# Fitting a minibinder to a greasy sheet with charged neighbours

A protein surface that mixes oily side chains with charged ones poses a double problem. A binder has to cover the hydrophobic patch while leaving nearby charges either a partner or access to water. Our target, an AsnC/Lrp ligand binding domain-containing transcription regulator, presents such a surface across its β-strands and adjoining loops.

Target sequence: MVLQRRRRTLIKVYVLVVAEPGSDKKVAQALREMPEVTNVHEVMGPYDVVVEFQVETMQEVPPILTERIRTVDGIESTTSLVTLPD

Starting minibinder: SGEKYPTYVIERPDPKYGLVKIHLIRLEDKKVILFILAGGIGILVEVPLPSPDVSVDEAMERGFSVMLRFVKDEPEDLAVVERAYEIWQEARQ

Folding the sequences together gives this model.
């Protein structure tokens, strides 16, 4: 039983980031340097940066948000969502 | 590297769900995410596109199709997605 869960798909999380004016490139670069982060996209519209990361458990999500992503200077707000499975 | 893609945005007050947000965010030439936030329920799906030239309307239809397929057994999420689809249909007419 437990072996099957260990082989399961990682949990993918998207973070929609609003940066302070003029900070979008600085924020994106800082996020790209984080080993926990798998992709960073600079976008146009109500969000400036979209971050992807993957975890094995939901317990791993809050520390990444609070201790890594939210510590980046120039972030105004974040919205985090677990994407639906493939 | 410096290229940004515009987000397609619909935000509309709804009597049941409050402010409904429908955001289609292009991450790459052939990859978008569809994000819906309504009544405290947030739903996000990845949507691959067949080409970079797909219209916003086609990308939206593809995104809603993916989203509806994944929430079909979750009544509260399904209701939110169906309402968001109606809001989009009204906006694009």
């Amino acid at each position: 039983m437990v072996l099957q869960r260990r082989r399961r798909t990682l949990i993918k999380v998207y973070v929609l980031v609003v940066a302070e004016p003029g900070s979008d490139k600085k924020v994106a670069q800082a996020l790209r340097e984080m080993p926990e982060v798998t992709n960073v996209h600079e976008v146009m519209g109500p969000y400036d940066v979209v971050v992807e990361f993957q975890v094995e458990t939901m317990q791993e999500v809050p520390p990444i948000l609070t201790e890594r992503i939210r510590t980046v200077d120039g972030i105004e707000s974040t919205t985090s969502l677990v994407t639906l499975p493939d | 590297s410096g290229e940004k893609y515009p987000t397609y945005v619909i935000e509309r007050p709804d009597p049941k769900y409050g402010l409904v947000k429908i955001h289609l965010i292009r991450l790459e030439d052939k990859k978008v995410i569809l994000f819906i936030l309504a009544g405290g329920i947030g739903i996000l799906v990845e949507v691959p596109l067949p080409s970079p030239d797909v219209s916003v309307d086609e990308a939206m239809e593809r995104g809603f199709s993916v989203m509806l397929r994944f929430v079909k057994d979750e009544p509260e999420d399904l209701a939110v997605v169906e309402r968001a689809y109606e809001i989009w249909q009204e906006a694009r007419q």

Every structure and binding effect here is computed rather than measured. Each step compares a variant with the working design, the best so far, which changes only when a swap is kept. Target residues are always labelled as such, and all others belong to the binder.

## Step 1: L27→I

Q: What does L27→I do in the second strand?

A: It is predicted to weaken binding. L27 nestles against target Y14, H41 and V50, and its backbone hydrogen-bonds to that histidine. The variant has no reliable pose, but isoleucine branches nearer the backbone and may fit less well.

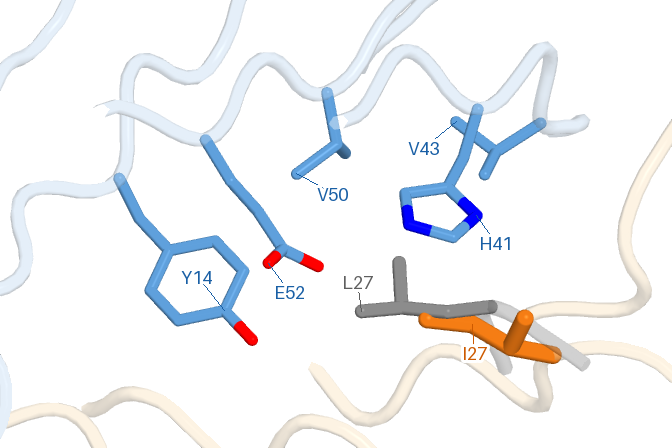
L27→I overlaid on the earlier pose, with the old side chain gray, the new one orange, and target Y14, H41 and V50 blue. These views use one predicted model apiece and draw its polar contacts as dashes; the text counts only contacts that most of the models share.

## Step 2: V47→I and L68→R

Q: How do V47→I in the fourth strand and L68→R in the helix fare together?

A: Predicted binding weakens. Neither original residue steadily touches the target, and the variant cannot be placed with confidence, so the contacts offer no explanation.

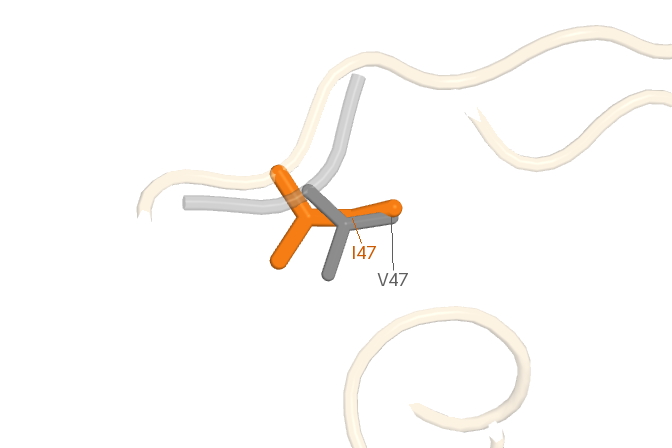
V47→I, with no target residue close enough to draw.

## Step 3: L27→Q and I33→L

Q: What about L27→Q with I33→L in the third strand?

A: The pair is predicted to weaken binding. Both original side chains rest on target Y14, and the new arrangement is uncertain. A polar amide or a reshaped hydrocarbon could disturb that packing, but their effects cannot be separated.

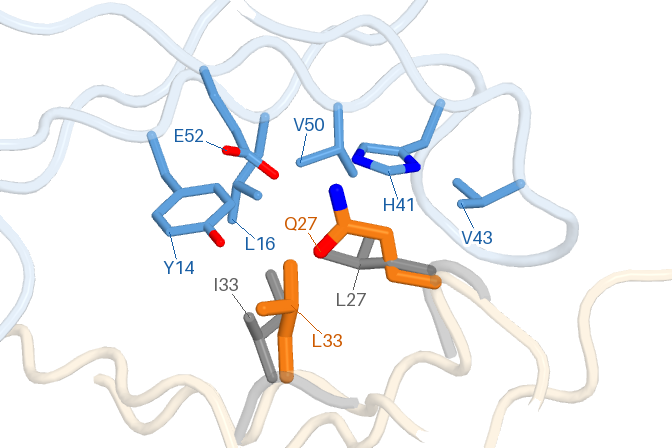
L27→Q and I33→L overlaid on the earlier pose, near target Y14, H41 and V50.

## Step 4: P6→Y

Q: What follows from P6→Y in the N-terminal loop?

A: Binding is predicted to weaken sharply. P6 only grazes target M44, and the variant has no dependable pose. Proline's rigidity may position its neighbours Y5 and T7 for their backbone hydrogen bonds to that methionine.

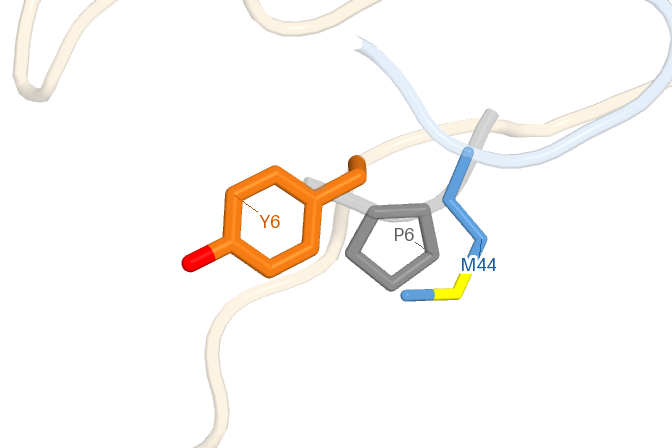
P6→Y overlaid on the earlier pose, beside target M44.

## Step 5: I43→L

Q: How does I43→L in the fourth strand compare?

A: It is predicted to strengthen binding greatly, and joins the working design. Isoleucine brushes target L81, while leucine brushes both target L81 and L84. Its shape may suit this oily patch, though such light contact hardly explains so large a gain.

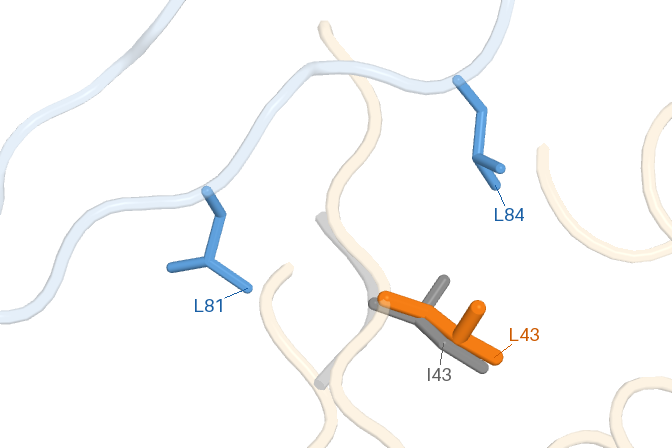
I43→L beside target L81 and L84.

## Step 6: L27→N

Q: What happens with L27→N?

A: Predicted binding becomes much weaker, with no trustworthy pose. Asparagine is polar and probably cannot replace leucine's packing against target Y14, H41 and V50. Taken with isoleucine, this suggests that both shape and hydrophobicity matter here.

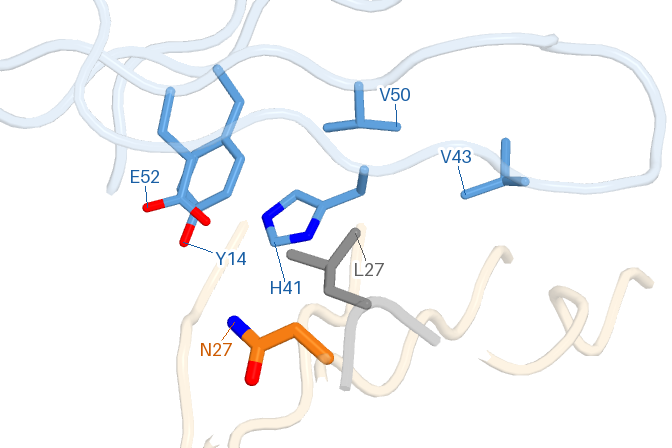
L27→N near target Y14, H41 and V50.

## Step 7: E28→L

Q: One residue along, what does E28→L do?

A: The swap is predicted to weaken binding substantially. Glutamate lies against target H41, which leucine scarcely reaches. L27's backbone hydrogen bond to that histidine also disappears, as does F70's contact with target D86, hinting at a shifted binder.

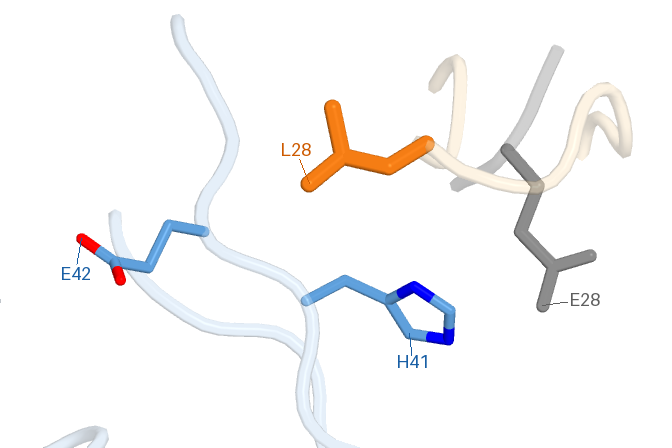
E28→L beside target H41 and E42.

## Step 8: F35→V

Q: What is the effect of F35→V in the third strand?

A: Predicted binding strengthens, and the swap is kept. Phenylalanine covers target L16 and L81, while valine retains only the first. L37 now meets target L81 and K31 hydrogen-bonds to target Y14, although I25 leaves target L16. The smaller side chain may let its neighbours settle.

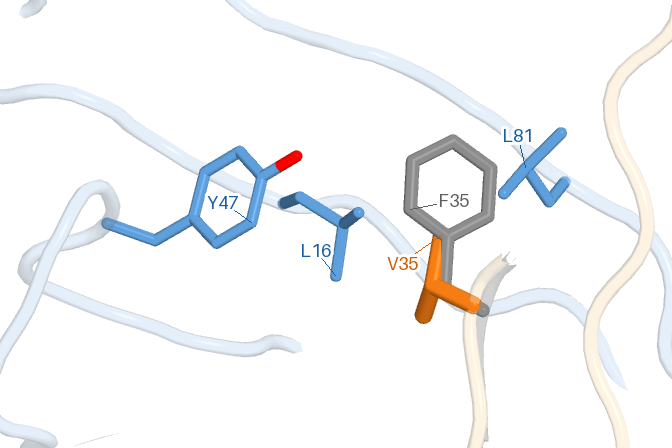
F35→V near target L16, Y47 and L81.

## Step 9: K4→I

Q: How does K4→I fare in the N-terminal loop?

A: It is predicted to weaken binding markedly. Lysine stretches along target E42, V43 and M44, whereas isoleucine misses the methionine. Both reach and positive charge may count beside this acidic spot.

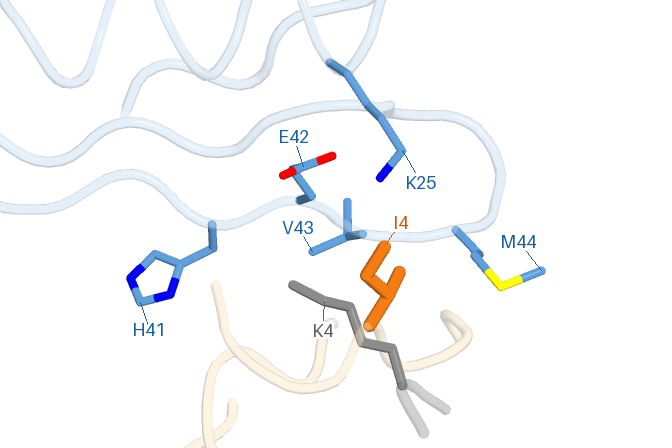
K4→I near target E42, V43 and M44.

## Step 10: P6→L

Q: And P6→L in the same loop?

A: Much weaker binding is predicted. Leucine loses proline's light touch on target M44 and finds no steady replacement. As with tyrosine, losing the ring's backbone restraint is a plausible cause.

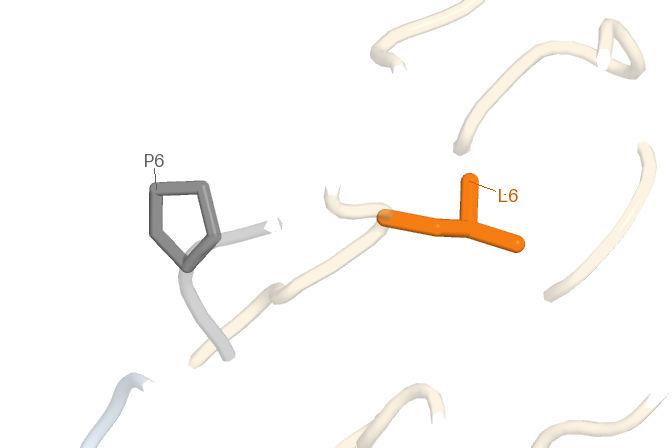
P6→L with the old binder overlaid on the new pose and no target residue close enough to draw.

## Step 11: K31→G

Q: What does K31→G do in the third strand?

A: Predicted binding weakens steeply. Glycine gives up a salt bridge to target E52 and a hydrogen bond to target Y14, while L27 loses its backbone bond. E28 gains polar links to target R32, H41 and E42, apparently too little compensation.

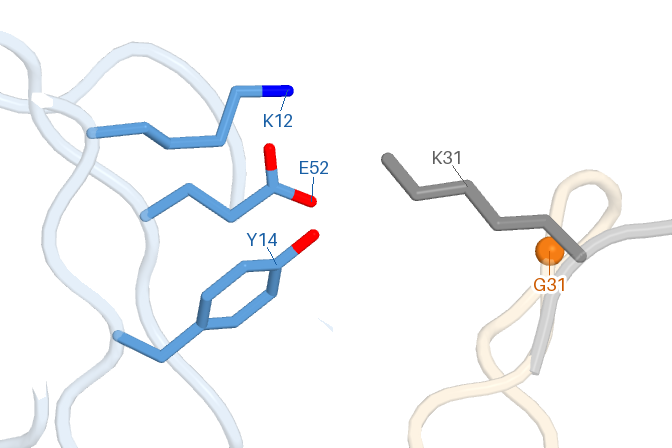
K31→G near target K12, Y14 and E52.

## Step 12: I33→R and L37→W

Q: Along that strand, what comes of combining I33→R and L37→W?

A: Together they are predicted to weaken binding severely, leaving the pose unresolved. I33 ordinarily sits on target Y14, and L37 on target L81. Buried charge, excess bulk or both could be responsible.

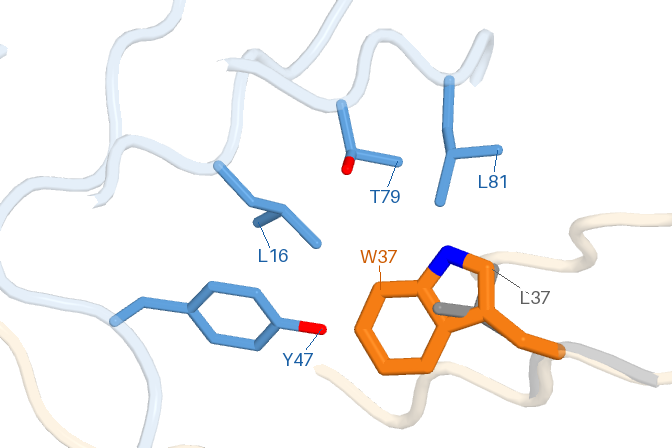
L37→W overlaid on the earlier pose, near target L16, Y47, T79 and L81.

## Step 13: E46→Q

Q: How does E46→Q in the fourth strand compare?

A: It is predicted to weaken binding greatly. Glutamine hydrogen-bonds to target K12 and Y14 but cannot form glutamate's salt bridge with that lysine. K31 also loses its bond to target Y14. Since the two side chains are similar in size, charge seems the important difference.

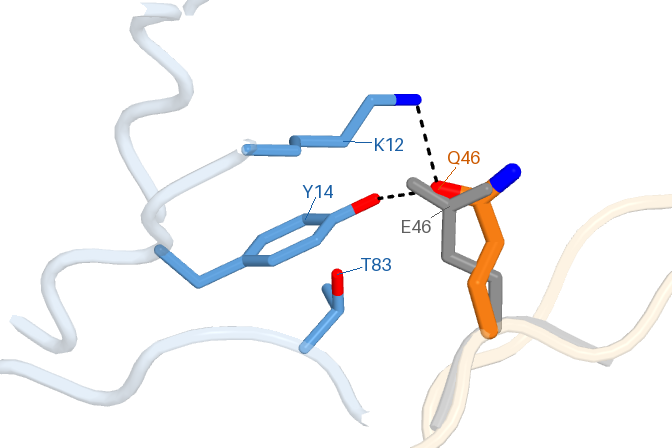
E46→Q near target K12, Y14 and T83.

## Step 14: I25→F

Q: What happens with I25→F in the second strand?

A: Binding is predicted to be far weaker. Phenylalanine keeps isoleucine's contacts with target V43 and Y47 and adds target L16 and V50. However, T7 and H23 lose hold of target P46, and H23's hydrogen bond to target Y47 breaks. The ring may wedge that loop away.

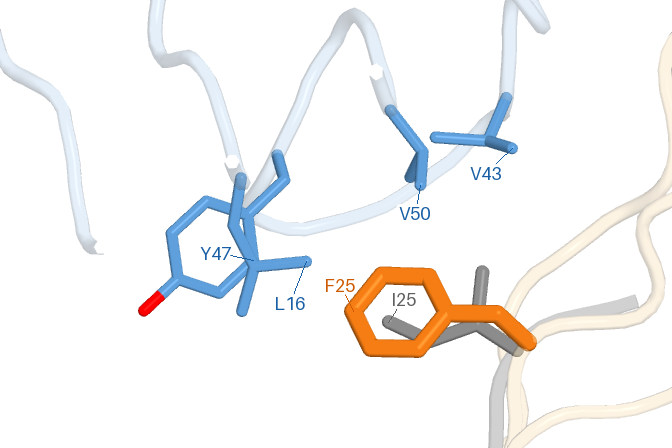
I25→F among target L16, V43, Y47 and V50.

## Step 15: D29→P and F70→A

Q: What about D29→P in a loop with F70→A in the helix?

A: The pair is predicted to strengthen binding, and both enter the working design. Position 29 makes no steady contact either way. Alanine keeps phenylalanine's contact with target L84 but loses target P85, while V71 now reaches that leucine too. A stiffer turn or a closer helix could help, but neither swap is tested alone.

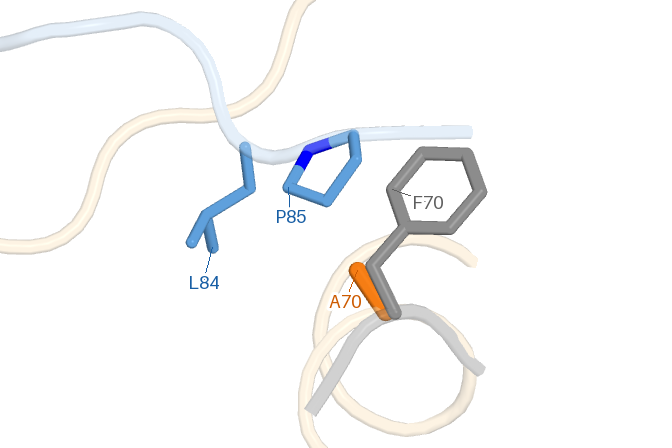
F70→A beside target L84 and P85.

## Step 16: I25→K

Q: Back in the second strand, what does I25→K do?

A: Predicted binding drops sharply. Lysine still touches target Y47 and bonds to the backbone of target M44, but abandons target V43. P6's packing and hydrogen bonds from T7 and H23 also go. Like phenylalanine, it seems to disrupt its neighbours.

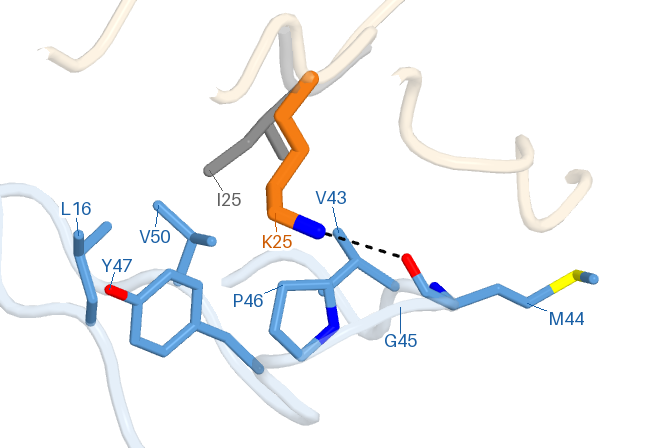
I25→K near target V43, M44 and Y47.

## Step 17: R69→K

Q: What is the effect of R69→K in the helix?

A: Predicted binding is essentially unchanged, so R69 stays. Both side chains are positive, and neither steadily engages the target.

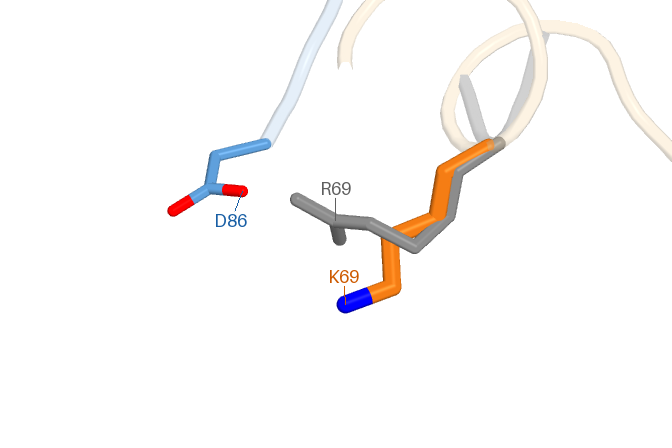
R69→K near target D86.

## Step 18: L44→Y

Q: How does L44→Y fare in the fourth strand?

A: It is predicted to weaken binding considerably. Tyrosine keeps leucine's packing partners, adds target V82 and hydrogen-bonds to target T83, but the backbone bond to target L84 vanishes. K31 loses its bonds to target Y14 and E52, and L37 leaves target L81, suggesting crowding.

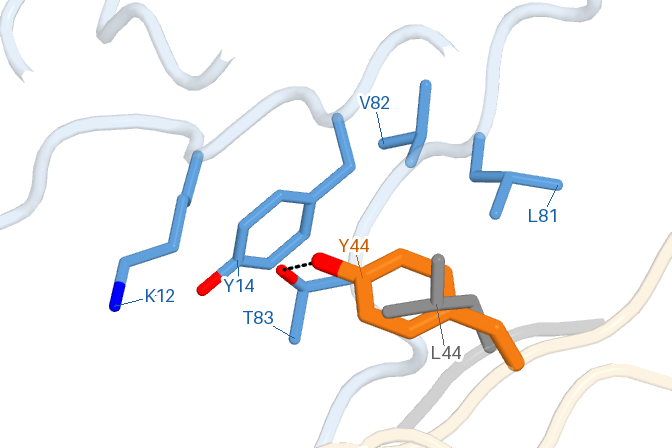
L44→Y near target Y14, L81, V82 and T83.

## Step 19: L37→F

Q: What does L37→F do in the third strand?

A: It leaves predicted binding about the same, and L37 remains. Leucine contacts target L81, and phenylalanine adds target L16 and T79. The ring appears to fit without bringing a net benefit.

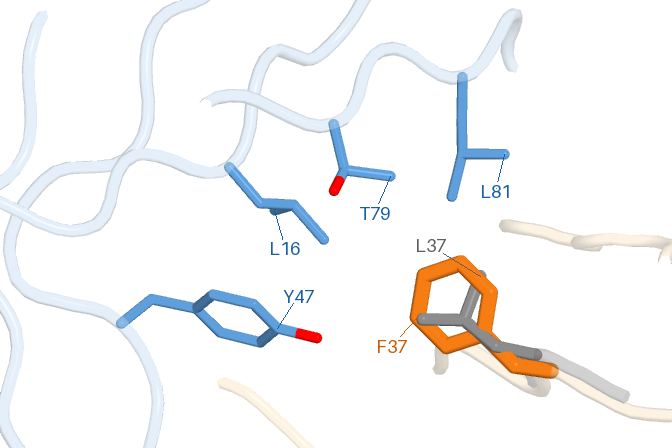
L37→F near target L16, T79 and L81.

## What this target wants

The best design of the series carries F35→V, I43→L, D29→P and F70→A, and is predicted to bind far more strongly than the start.

Final sequence: SGEKYPTYVIERPDPKYGLVKIHLIRLEPKKVILVILAGGIGLLVEVPLPSPDVSVDEAMERGFSVMLRAVKDEPEDLAVVERAYEIWQEARQ

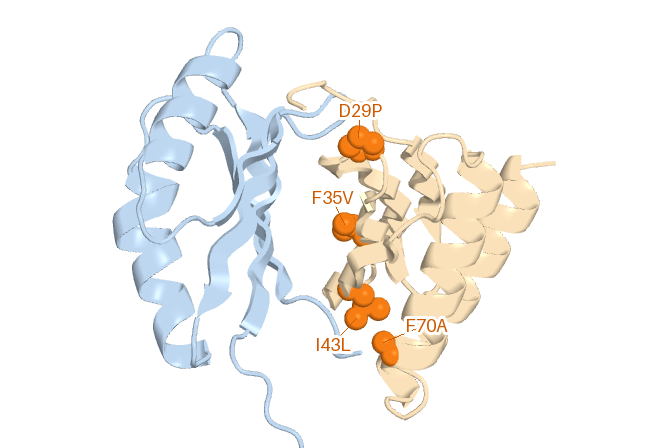
The final complex, with the target pale blue, the binder pale orange and side chains that differ from the start as orange spheres.

The predictions favor a centre of modestly sized aliphatic side chains: I25 against target V43 and Y47, L27 against target Y14, H41 and V50, V35 against target L16, and L44 against target Y14, L81 and T83. I33 and L37 extend this patch, while L43, A70 and V71 gather around target L84.

Around that centre, they favor complementary charges, with K31 facing target E52, E46 facing target K12, and K4 reaching target D24. They also favor E28 beside target H41, and proline at position 6, between the backbone hydrogen bonds to target M44.

The swaps to avoid, by these predictions, put aromatic rings at 25 or 44, put polar groups at 25 or 27, or strip away the paired charges. An added contact is a poor trade when it costs the neighbours their hydrogen bonds.